# Antibody variants against the Bacillus BsuPI domain

The target is an intracellular proteinase inhibitor BsuPI domain-containing protein from Bacillus, or one domain of it: MENQEVVLSVDAIQEPEQIKFNMSLKNQSERAVEFQFSTGQKFELVVYDSDNKERYRYSKDKMFTQAFQNMTLEPGETYDFSDVWKEVPEPGTYEVKVTFKGKAENLKQVQAVQEFEVK

The starting binder is an antibody Fv: VH: EVQLVESGGGLVQPGGSLRLSCAASGFTFRNSMMNWVRQAPGKGLEWVGEIINIFGKYTTHYAESVKGRFTISRDDSKNSLYLQMNSLKTEDTAVYYCARLDPGGFPPSSRKPQEDPWGQGTTVTVSS VL: DIVMTQTPLSLSVTPGQPASISCKSSQSLLSSDGYTYLNWVLQKPGQSPQRLIYEVSNRDSGVPDRFSGSGSGTDFTLKISRVEAEDVGVYYCMQNLGLPTFGQGTKLEIK

The predicted pose of the binder on its target:
């Protein structure tokens, strides 16, 4: 299997009154990767229930700078970020999908998907 | 070393045209948002416009005071930024700077420290 | 456009004394990404502008720790704890939440 140059992971953690999502973006290559962003939105995060209905979206009702931005991720470097869904939904199986909004030359858009349980 | 050097300023009559250049070195020019900022004699800084290159797709924005008269362009193969100024007015008299004006948007610990370079400026005088 | 208003427009300070400059924006500079797009720029006499502070309170490389920025939302302050002769010049606040705009500038002089 070929190694991915940049890898995104997500970990969903249930807390008493919320679900916390911890994301990590790692450059596994030997070369710096430069990401370009068209706004201040660095990622999208969406949660689906077992019926594939959207239950949460990070960007909903948010306003971002329209300023163009760049980020360089050096070889072996990790960029950590997080989001919080400020409620605990009914018990069941859920799926979180995270899309990193940075674009880099010759790279596919970086995404992560994780199933998680709510008790 | 990061450097921006403007040129092409001069004396021109109202209604005339002038083209400014900015030569960049010491950073990845192609991926940088580039800006023109001006300063009229004895006055403050005024943003003129910007140009953004997202993988070959160029977008420009302008201050209202220069829309329709000024055009920003760039040649990424020559690390050069340009300002074409047409229909010049006496109010356009200023020192013109090129600058990167990095907005940031990331925690300091997740970015290399970067200078936010400005050139030395080039003087445009519009008078009859 | 986002309007940036500075006070005072001019300031005369005895060396070694503190100075404080206020900047107010016509709308909040806080973006939903958590970043507040407010910067401070200094233009020393005869020189090009240079950025001092980004994202409200972060000093650029080489900027002395006597400079500090603070504030949130629409209200921001630049403080110099002990003014030195080399600090003379014009100080601008600048936002790049939207299309960049500058305050009018605050001229700092030594008395």
């Amino acid at each position: 299997m070929e190694n991915q140059e940049v890898v995104l992971s997500v970990d969903a953690i249930q807390e008493p009154e919320q679900i916390k999502f911890n994301m990590s973006l790692k450059n596994q290559s030997e070369r710096a990767v430069e990401f370009q962003f068209s706004t201040g939105q660095k990622f999208e995060l969406v949660v689906y229930d077992s019926d594939n209905k959207e239950r949460y979206r990070y960007s909903k009702d948010k306003m971002f700078t329209q300023a163009f931005q760049n980020m360089t991720l050096e070889p072996g470097e990790t960029y950590d970020f997080s989001d919080v869904w400020k409620e605990v939904p009914e018990p069941g199986t859920y799926e979180v999908k995270v899309t990193f909004k940075g674009k880099a030359e010759n790279l596919k858009q970086v995404q992560a998907v994780q199933e998680f349980e709510v008790k | 070393e990061v450097q921006l050097v403007e040129s092409g300023g001069g004396l021109v009559q109202p209604g005339g045209s002038l083209r400014l250049s900015c030569a960049a070195s010491g950073f990845t020019f192609r991926n940088s948002m580039m800006n023109w900022v001006r300063q009229a004699p004895g006055k403050g800084l005024e943003w003129v416009g910007e140009i953004i290159n997202i993988f070959g797709k160029y977008t420009t924005h302008y201050a209202e005071s220069v829309k329709g008269r000024f055009t920003i362009s760039r040649d990424d193969s020559k690390n050069s930024l340009y300002l074409q100024m047409n229909s010049l007015k006496t109010e356009d008299t200023a020192v013109y700077y090129c600058a990167r004006l990095d907005p940031g948007g990331f925690p300091p610990s997740s970015r290399k420290p970067q200078e936010d370079p400005w050139g030395q400026g080039t003087t445009v005088t519009v008078s009859s | 456009d986002i309007v940036m208003t500075q006070t005072p427009l001019s300031l005369s300070v005895t060396p070694g004394q503190p100075a404080s400059i206020s900047c107010k924006s016509s709308q909040s500079l806080l973006s939903s990404d958590g970043y507040t797009y407010l910067n401070w720029v200094l233009q020393k006499p005869g020189q090009s502008p240079q950025r001092l502070i980004y994202e409200v309170s972060n000093r650029d490389s080489g900027v002395p720790d006597r400079f500090s920025g603070s504030g949130s939302g629409t209200d921001f302050t630049l403080k110099i704890s002990r003014v030195e002769a080399e600090d003379v010049g014009v100080y601008y606040c600048m936002q790049n939440l939207g299309l960049p705009t500058f305050g009018q500038g605050t001229k700092l002089e030594i008395k």

The site centres on a target loop and strand running from Lys62 to Met71, with Glu34, Gln36, Phe37, Lys42 and the loop from Lys103 to Glu105 also taking part. Numbering is sequential along each chain, and residues without a heavy-chain or light-chain label belong to the target.

All structures and binding effects described here are computed, and none is measured. Each step makes one or two swaps in the template, the best design so far.

## Step 1: heavy-chain S110K / light-chain D33N

Problem: Heavy-chain Ser110 rests against Tyr79. Light-chain Asp33 touches Gly40 and Phe64 and forms a salt bridge with Lys42. What does S110K/D33N do?

Solution: Predicted binding is much weaker, and the template stays. The complex cannot be modelled reliably, so the new contacts are unknown. Removing the charge that pairs with Lys42 is a plausible cause, though the added lysine may contribute.

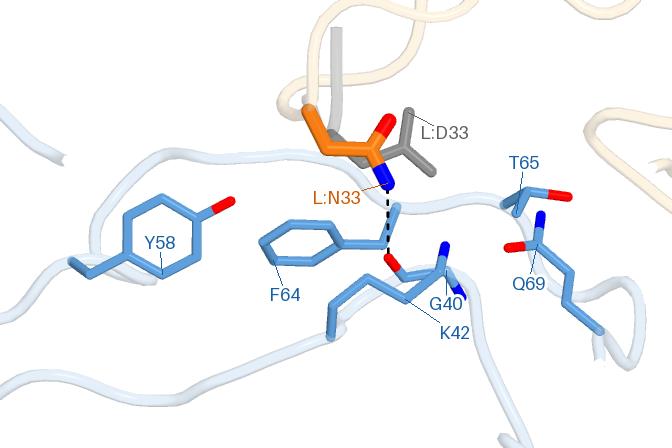
Light-chain D33N near Gly40, Lys42 and Phe64, with the old side chain gray, the new one orange and target residues blue. Here and below, any dashes link polar atoms that lie close in one sampled model; a bond that most other predictions lack is treated as absent in the text.

## Step 2: heavy-chain T28N / light-chain Y37L

Problem: Heavy-chain Thr28 only grazes Glu34, while light-chain Tyr37 lies against Thr65 and hydrogen-bonds to Gln69. How does T28N/Y37L fare?

Solution: Predicted affinity falls sharply, and both swaps are dropped. No dependable binding arrangement emerges. Leucine cannot supply tyrosine's hydrogen bond, which may explain the loss, but neither swap is tested alone.

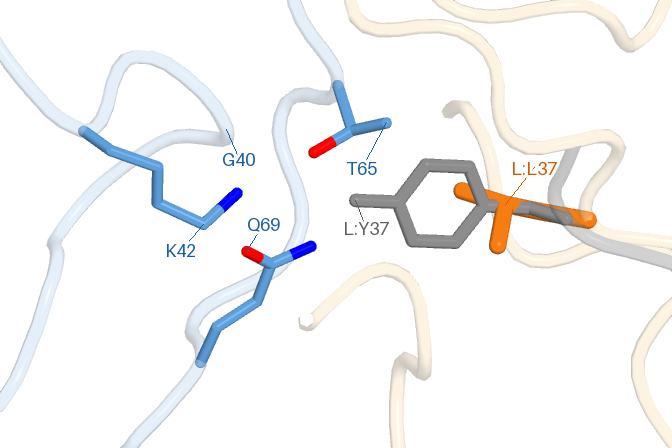
Light-chain Y37L beside Thr65 and Gln69.

## Step 3: heavy-chain T28R/S32T

Problem: Heavy-chain Thr28 and Ser32 make marginal contact with Glu34 and Asn70, respectively. What follows from T28R/S32T?

Solution: Predicted binding is essentially unchanged, so the template stays. The arginine forms a salt bridge with Glu34, while the threonine still hardly reaches Asn70. A charge pair at the interface edge may gain little over contact with water.

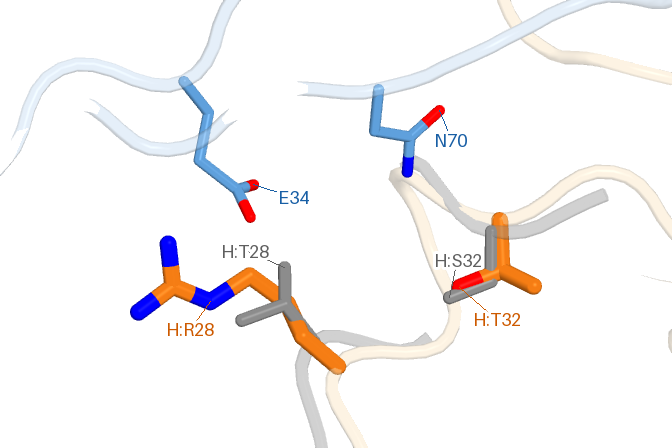
Heavy-chain T28R/S32T with Glu34 and Asn70.

## Step 4: light-chain L97F

Problem: Light-chain Leu97, in CDR-L3, touches Thr65, and its backbone hydrogen-bonds to Thr65 and Gln66. What is the effect of L97F?

Solution: Predicted binding is stronger, and this variant becomes the template. Phenylalanine keeps those contacts and also reaches Met63 and Phe64, so broader nonpolar packing is the likely reason. Elsewhere, light-chain Ser31 settles against Thr65 and heavy-chain Phe106 leaves Tyr79.

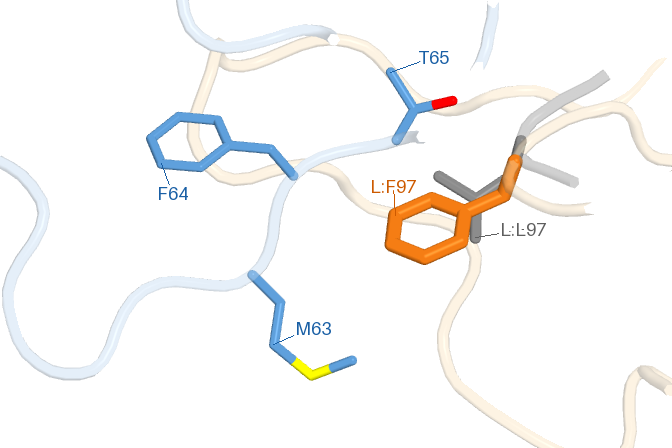
Light-chain L97F beside Met63, Phe64 and Thr65.

## Step 5: heavy-chain N31T / light-chain N96L

Problem: Heavy-chain Asn31 and light-chain Asn96 hydrogen-bond through their backbones to Asn70 and Thr65, respectively. How does N31T/N96L compare?

Solution: Predicted affinity rises, and both swaps join the template. The backbone bonds survive, and the threonine adds packing against Glu34. That contact may help, but the leucine could also contribute, perhaps by shaping its own loop.

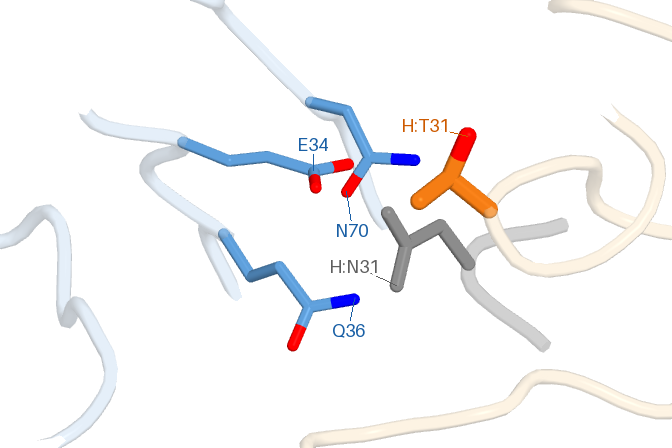
Heavy-chain N31T with Glu34, Gln36 and Asn70.

## Step 6: light-chain S32T

Problem: Light-chain Ser32, in CDR-L1, sits against Lys62 and Phe64. Its backbone and hydroxyl both hydrogen-bond to the Met63 backbone. What does S32T change?

Solution: The swap is predicted to be deleterious and is dropped. Threonine keeps these contacts and also touches Tyr58, so the contacts alone do not explain the result. Its extra methyl group may fit awkwardly so close to the target backbone.

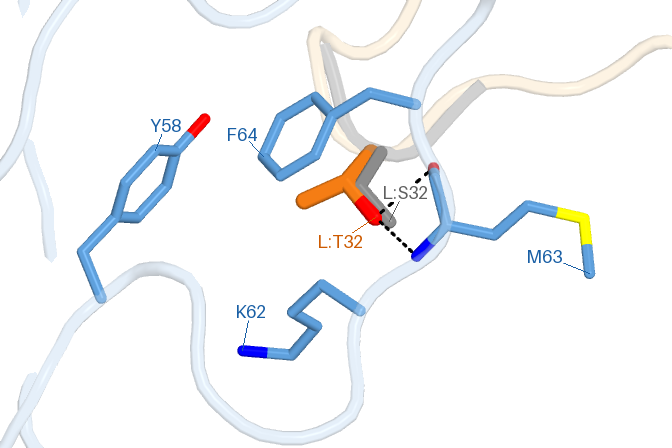
Light-chain S32T among Tyr58, Lys62, Met63 and Phe64.

## Step 7: heavy-chain G104S / light-chain S31D

Problem: Heavy-chain Gly104, in CDR-H3, brushes Gln69. Light-chain Ser31 touches Phe64 and Thr65 and hydrogen-bonds to the Thr65 backbone. What happens with G104S/S31D?

Solution: Predicted binding is greatly reduced, and the template stays. The new serine contacts Gln69 and bonds to the Asn70 backbone, while the aspartate keeps the Thr65 bond but loses packing there. These changes hardly account for the drop. Burying a charge or restricting a flexible glycine position may be costly.

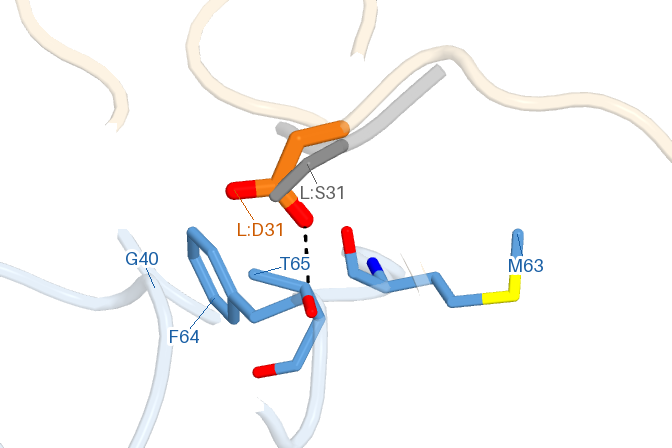
Light-chain S31D near Phe64 and Thr65.

## Step 8: heavy-chain G104N / light-chain Y37R

Problem: Heavy-chain Gly104 lies just within reach of Gln69, and light-chain Tyr37 engages both Thr65 and Gln69. What does G104N/Y37R bring?

Solution: Predicted affinity falls steeply, so neither swap is kept. Arginine preserves the tyrosine's contacts but puts a positive charge near Lys42, which probably repels it. The asparagine finds no lasting contact, and neighbouring heavy-chain Gly105 loses its backbone bond to Lys42.

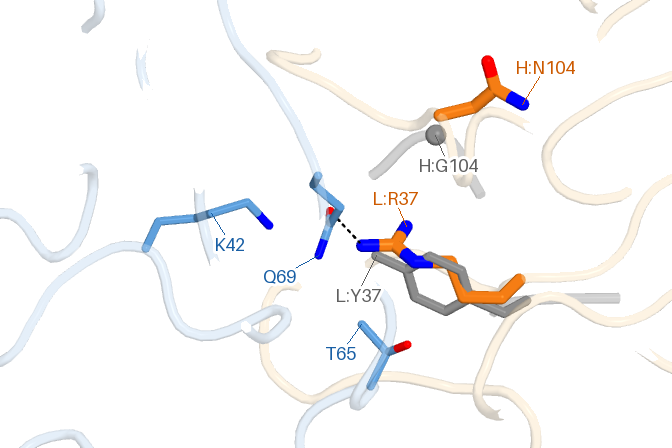
Heavy-chain G104N and light-chain Y37R with Lys42, Thr65 and Gln69.

## Step 9: light-chain S32L/F97N

Problem: Light-chain Ser32 bonds to Met63 and touches Lys62 and Phe64. Light-chain Phe97 covers Met63 to Thr65, with backbone bonds to Thr65 and Gln66. How does S32L/F97N fare?

Solution: Predicted binding is far weaker, and the pair is dropped. Leucine still touches Lys62 and Phe64 but loses the Met63 bonds, and asparagine retains only the backbone bond to Thr65. Both swaps plausibly loosen the hold on this loop.

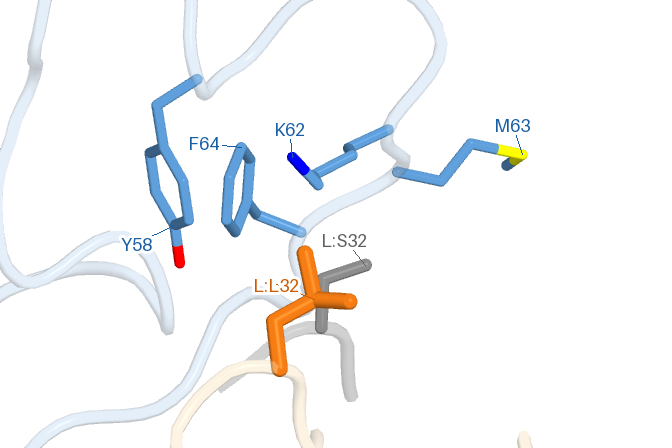
Light-chain S32L beside Lys62, Met63 and Phe64.

## Step 10: light-chain D33E

Problem: Light-chain Asp33 pairs with Lys42 while resting against Gly40 and Phe64. What is the result of D33E?

Solution: The swap is predicted to be strongly deleterious, and the template stays. Glutamate keeps the salt bridge but loses the packing, and light-chain Ser31 loses its contacts with Thr65. The longer side chain appears to displace CDR-L1, suggesting that length matters even when charge is conserved.

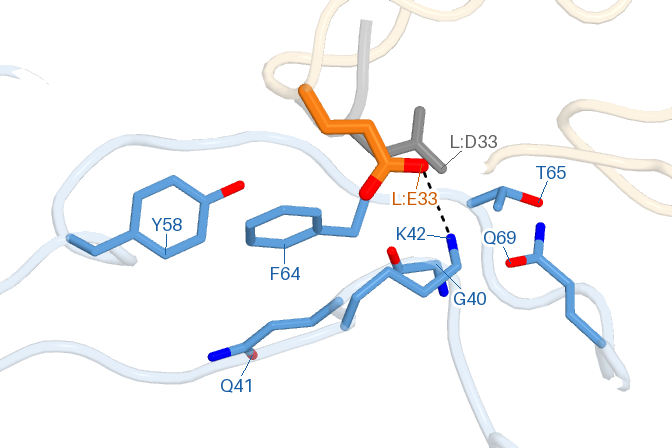
Light-chain D33E with Gly40, Lys42, Phe64 and Thr65.

## Step 11: heavy-chain F106Y / light-chain G98A

Problem: Heavy-chain Phe106, in CDR-H3, nestles among Phe37, Lys42, Gln69, Asn70 and Met71. Light-chain Gly98 has no consistent target contact. What does F106Y/G98A do?

Solution: Predicted binding is reduced, and neither swap is kept. Tyrosine retains only the Asn70 contact, and the alanine skims Gln66. The added hydroxyl may keep the ring from seating, although an effect of the alanine cannot be excluded.

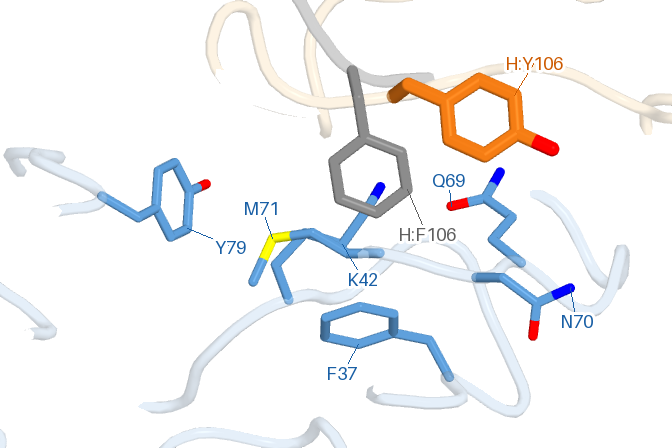
Heavy-chain F106Y near Phe37, Asn70 and Met71.

## Step 12: heavy-chain F106T / light-chain S32G

Problem: Heavy-chain Phe106 contacts Phe37, Lys42 and Gln69 to Met71, while light-chain Ser32 engages Lys62 to Phe64. What follows from F106T/S32G?

Solution: Predicted binding is improved, and both swaps enter the template. Threonine touches Phe37 and Met71 and hydrogen-bonds to the Asn70 backbone. Glycine keeps the backbone bond to Met63 and adds one to Tyr58. Elsewhere, heavy-chain Arg111 pairs with Glu74, and heavy-chain Thr31 leaves Glu34. Smaller residues may let the loops seat better, but the two contributions cannot be separated.

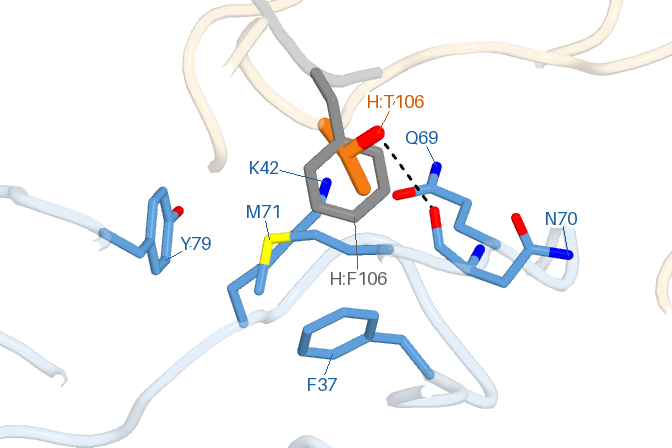
Heavy-chain F106T near Phe37, Asn70 and Met71.

## Step 13: heavy-chain F55I

Problem: Heavy-chain Phe55, in CDR-H2, lies across Gln36, Lys103, Ala104 and Glu105. How does F55I compare?

Solution: The swap is predicted to be neutral and is not carried forward. Isoleucine contacts Glu34, Gln36 and Lys103. Gains and losses may cancel: heavy-chain Arg30 forms a salt bridge with Glu105, for example, while heavy-chain Asn53 loses its backbone bond to Gln36.

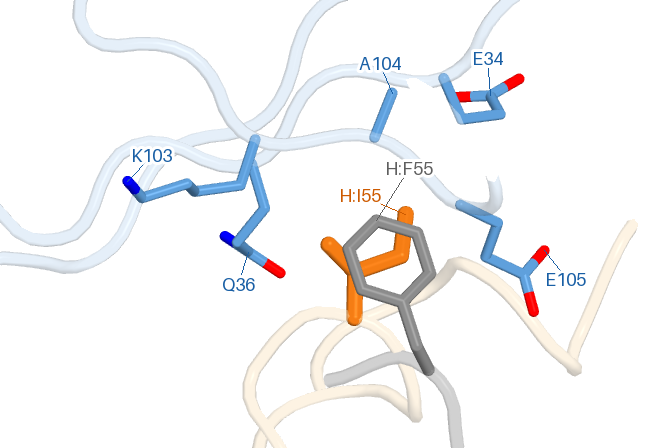
Heavy-chain F55I with Glu34, Gln36 and Lys103 to Glu105.

## Step 14: heavy-chain T31N / light-chain F97V

Problem: Heavy-chain Thr31 bonds through its backbone to Asn70. Light-chain Phe97 covers Phe64 and Thr65, with backbone bonds to Thr65 and Gln66. What happens with T31N/F97V?

Solution: Predicted affinity falls, and the template stays. The backbone bonds persist and the asparagine adds a hydrogen bond to Glu34, but valine loses the ring's packing. That loss is a likely cause, consistent with step 4, though T31N may share responsibility.

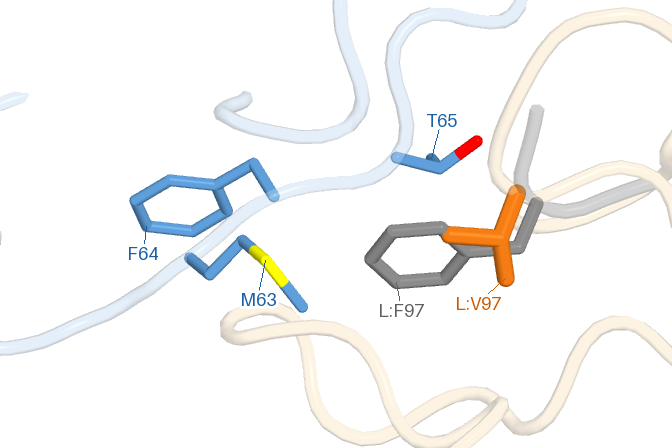
Light-chain F97V beside Met63, Phe64 and Thr65.

## Step 15: heavy-chain I54V

Problem: Heavy-chain Ile54, in CDR-H2, leans on Phe68. What is the effect of I54V?

Solution: Predicted binding is about unchanged, and the template stays. Valine still reaches Phe68, which suggests that isoleucine's extra carbon adds little.

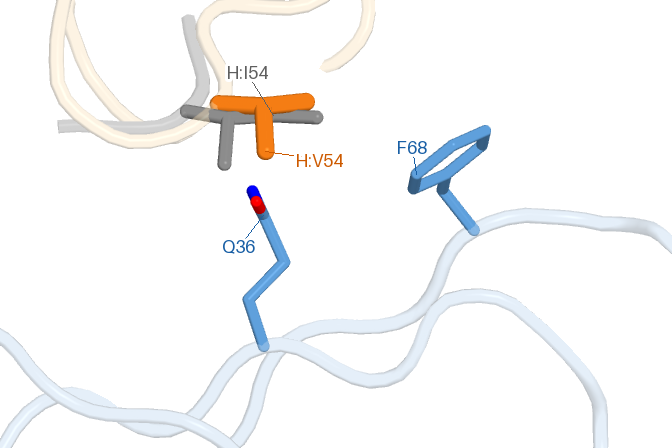
Heavy-chain I54V with Gln36 and Phe68.

## The final design

The best variant is the template from step 12, carrying heavy-chain N31T/F106T and light-chain S32G/N96L/L97F. Its predicted binding is much stronger than that of the start, and its interface is modelled with confidence.

Its sequence is: VH: EVQLVESGGGLVQPGGSLRLSCAASGFTFRTSMMNWVRQAPGKGLEWVGEIINIFGKYTTHYAESVKGRFTISRDDSKNSLYLQMNSLKTEDTAVYYCARLDPGGTPPSSRKPQEDPWGQGTTVTVSS VL: DIVMTQTPLSLSVTPGQPASISCKSSQSLLSGDGYTYLNWVLQKPGQSPQRLIYEVSNRDSGVPDRFSGSGSGTDFTLKISRVEAEDVGVYYCMQLFGLPTFGQGTKLEIK

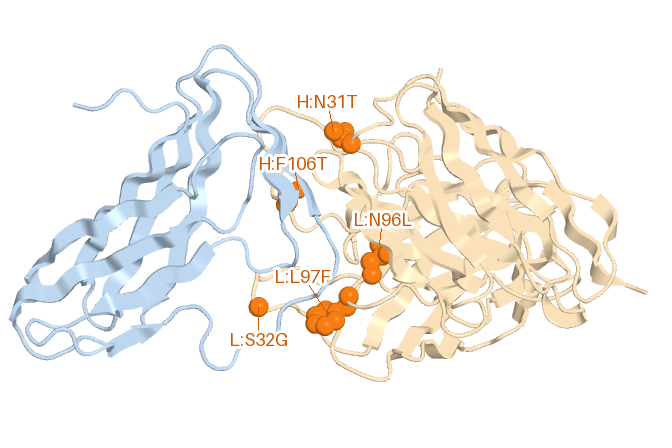
The final complex, with the target pale blue, the binder pale orange and side chains that differ from the start as orange spheres.

## What this target wants from a binder

The predictions favor a close light-chain fit around Lys42 and the stretch from Met63 to Gln69. On that chain they prefer phenylalanine at 97 against Phe64 and Thr65, a short acidic aspartate at 33 facing Lys42, and tyrosine at 37 bonding to Gln69. Small residues suit light-chain 31 and 32, where hydrogen bonds reach the target backbone.

On the heavy chain, they favor glycine at 104 and a side chain at 106 that fits against Phe37 and Met71, as threonine does while bonding to Asn70. Heavy-chain Thr31 and light-chain Leu96 are favored together. These preferences, like those at light-chain 31 and 37, rest on paired swaps. Heavy-chain 54 and 55 tolerate the smaller hydrophobic residues tried, and an added salt bridge from heavy-chain 28 brings no evident gain.

The predictions argue against extra bulk at light-chain 32 and a longer acid at light-chain 33. With less certainty, they also disfavor losing the ring at light-chain 97, placing tyrosine at heavy-chain 106, removing the charge partner of Lys42, or putting a positive charge beside it.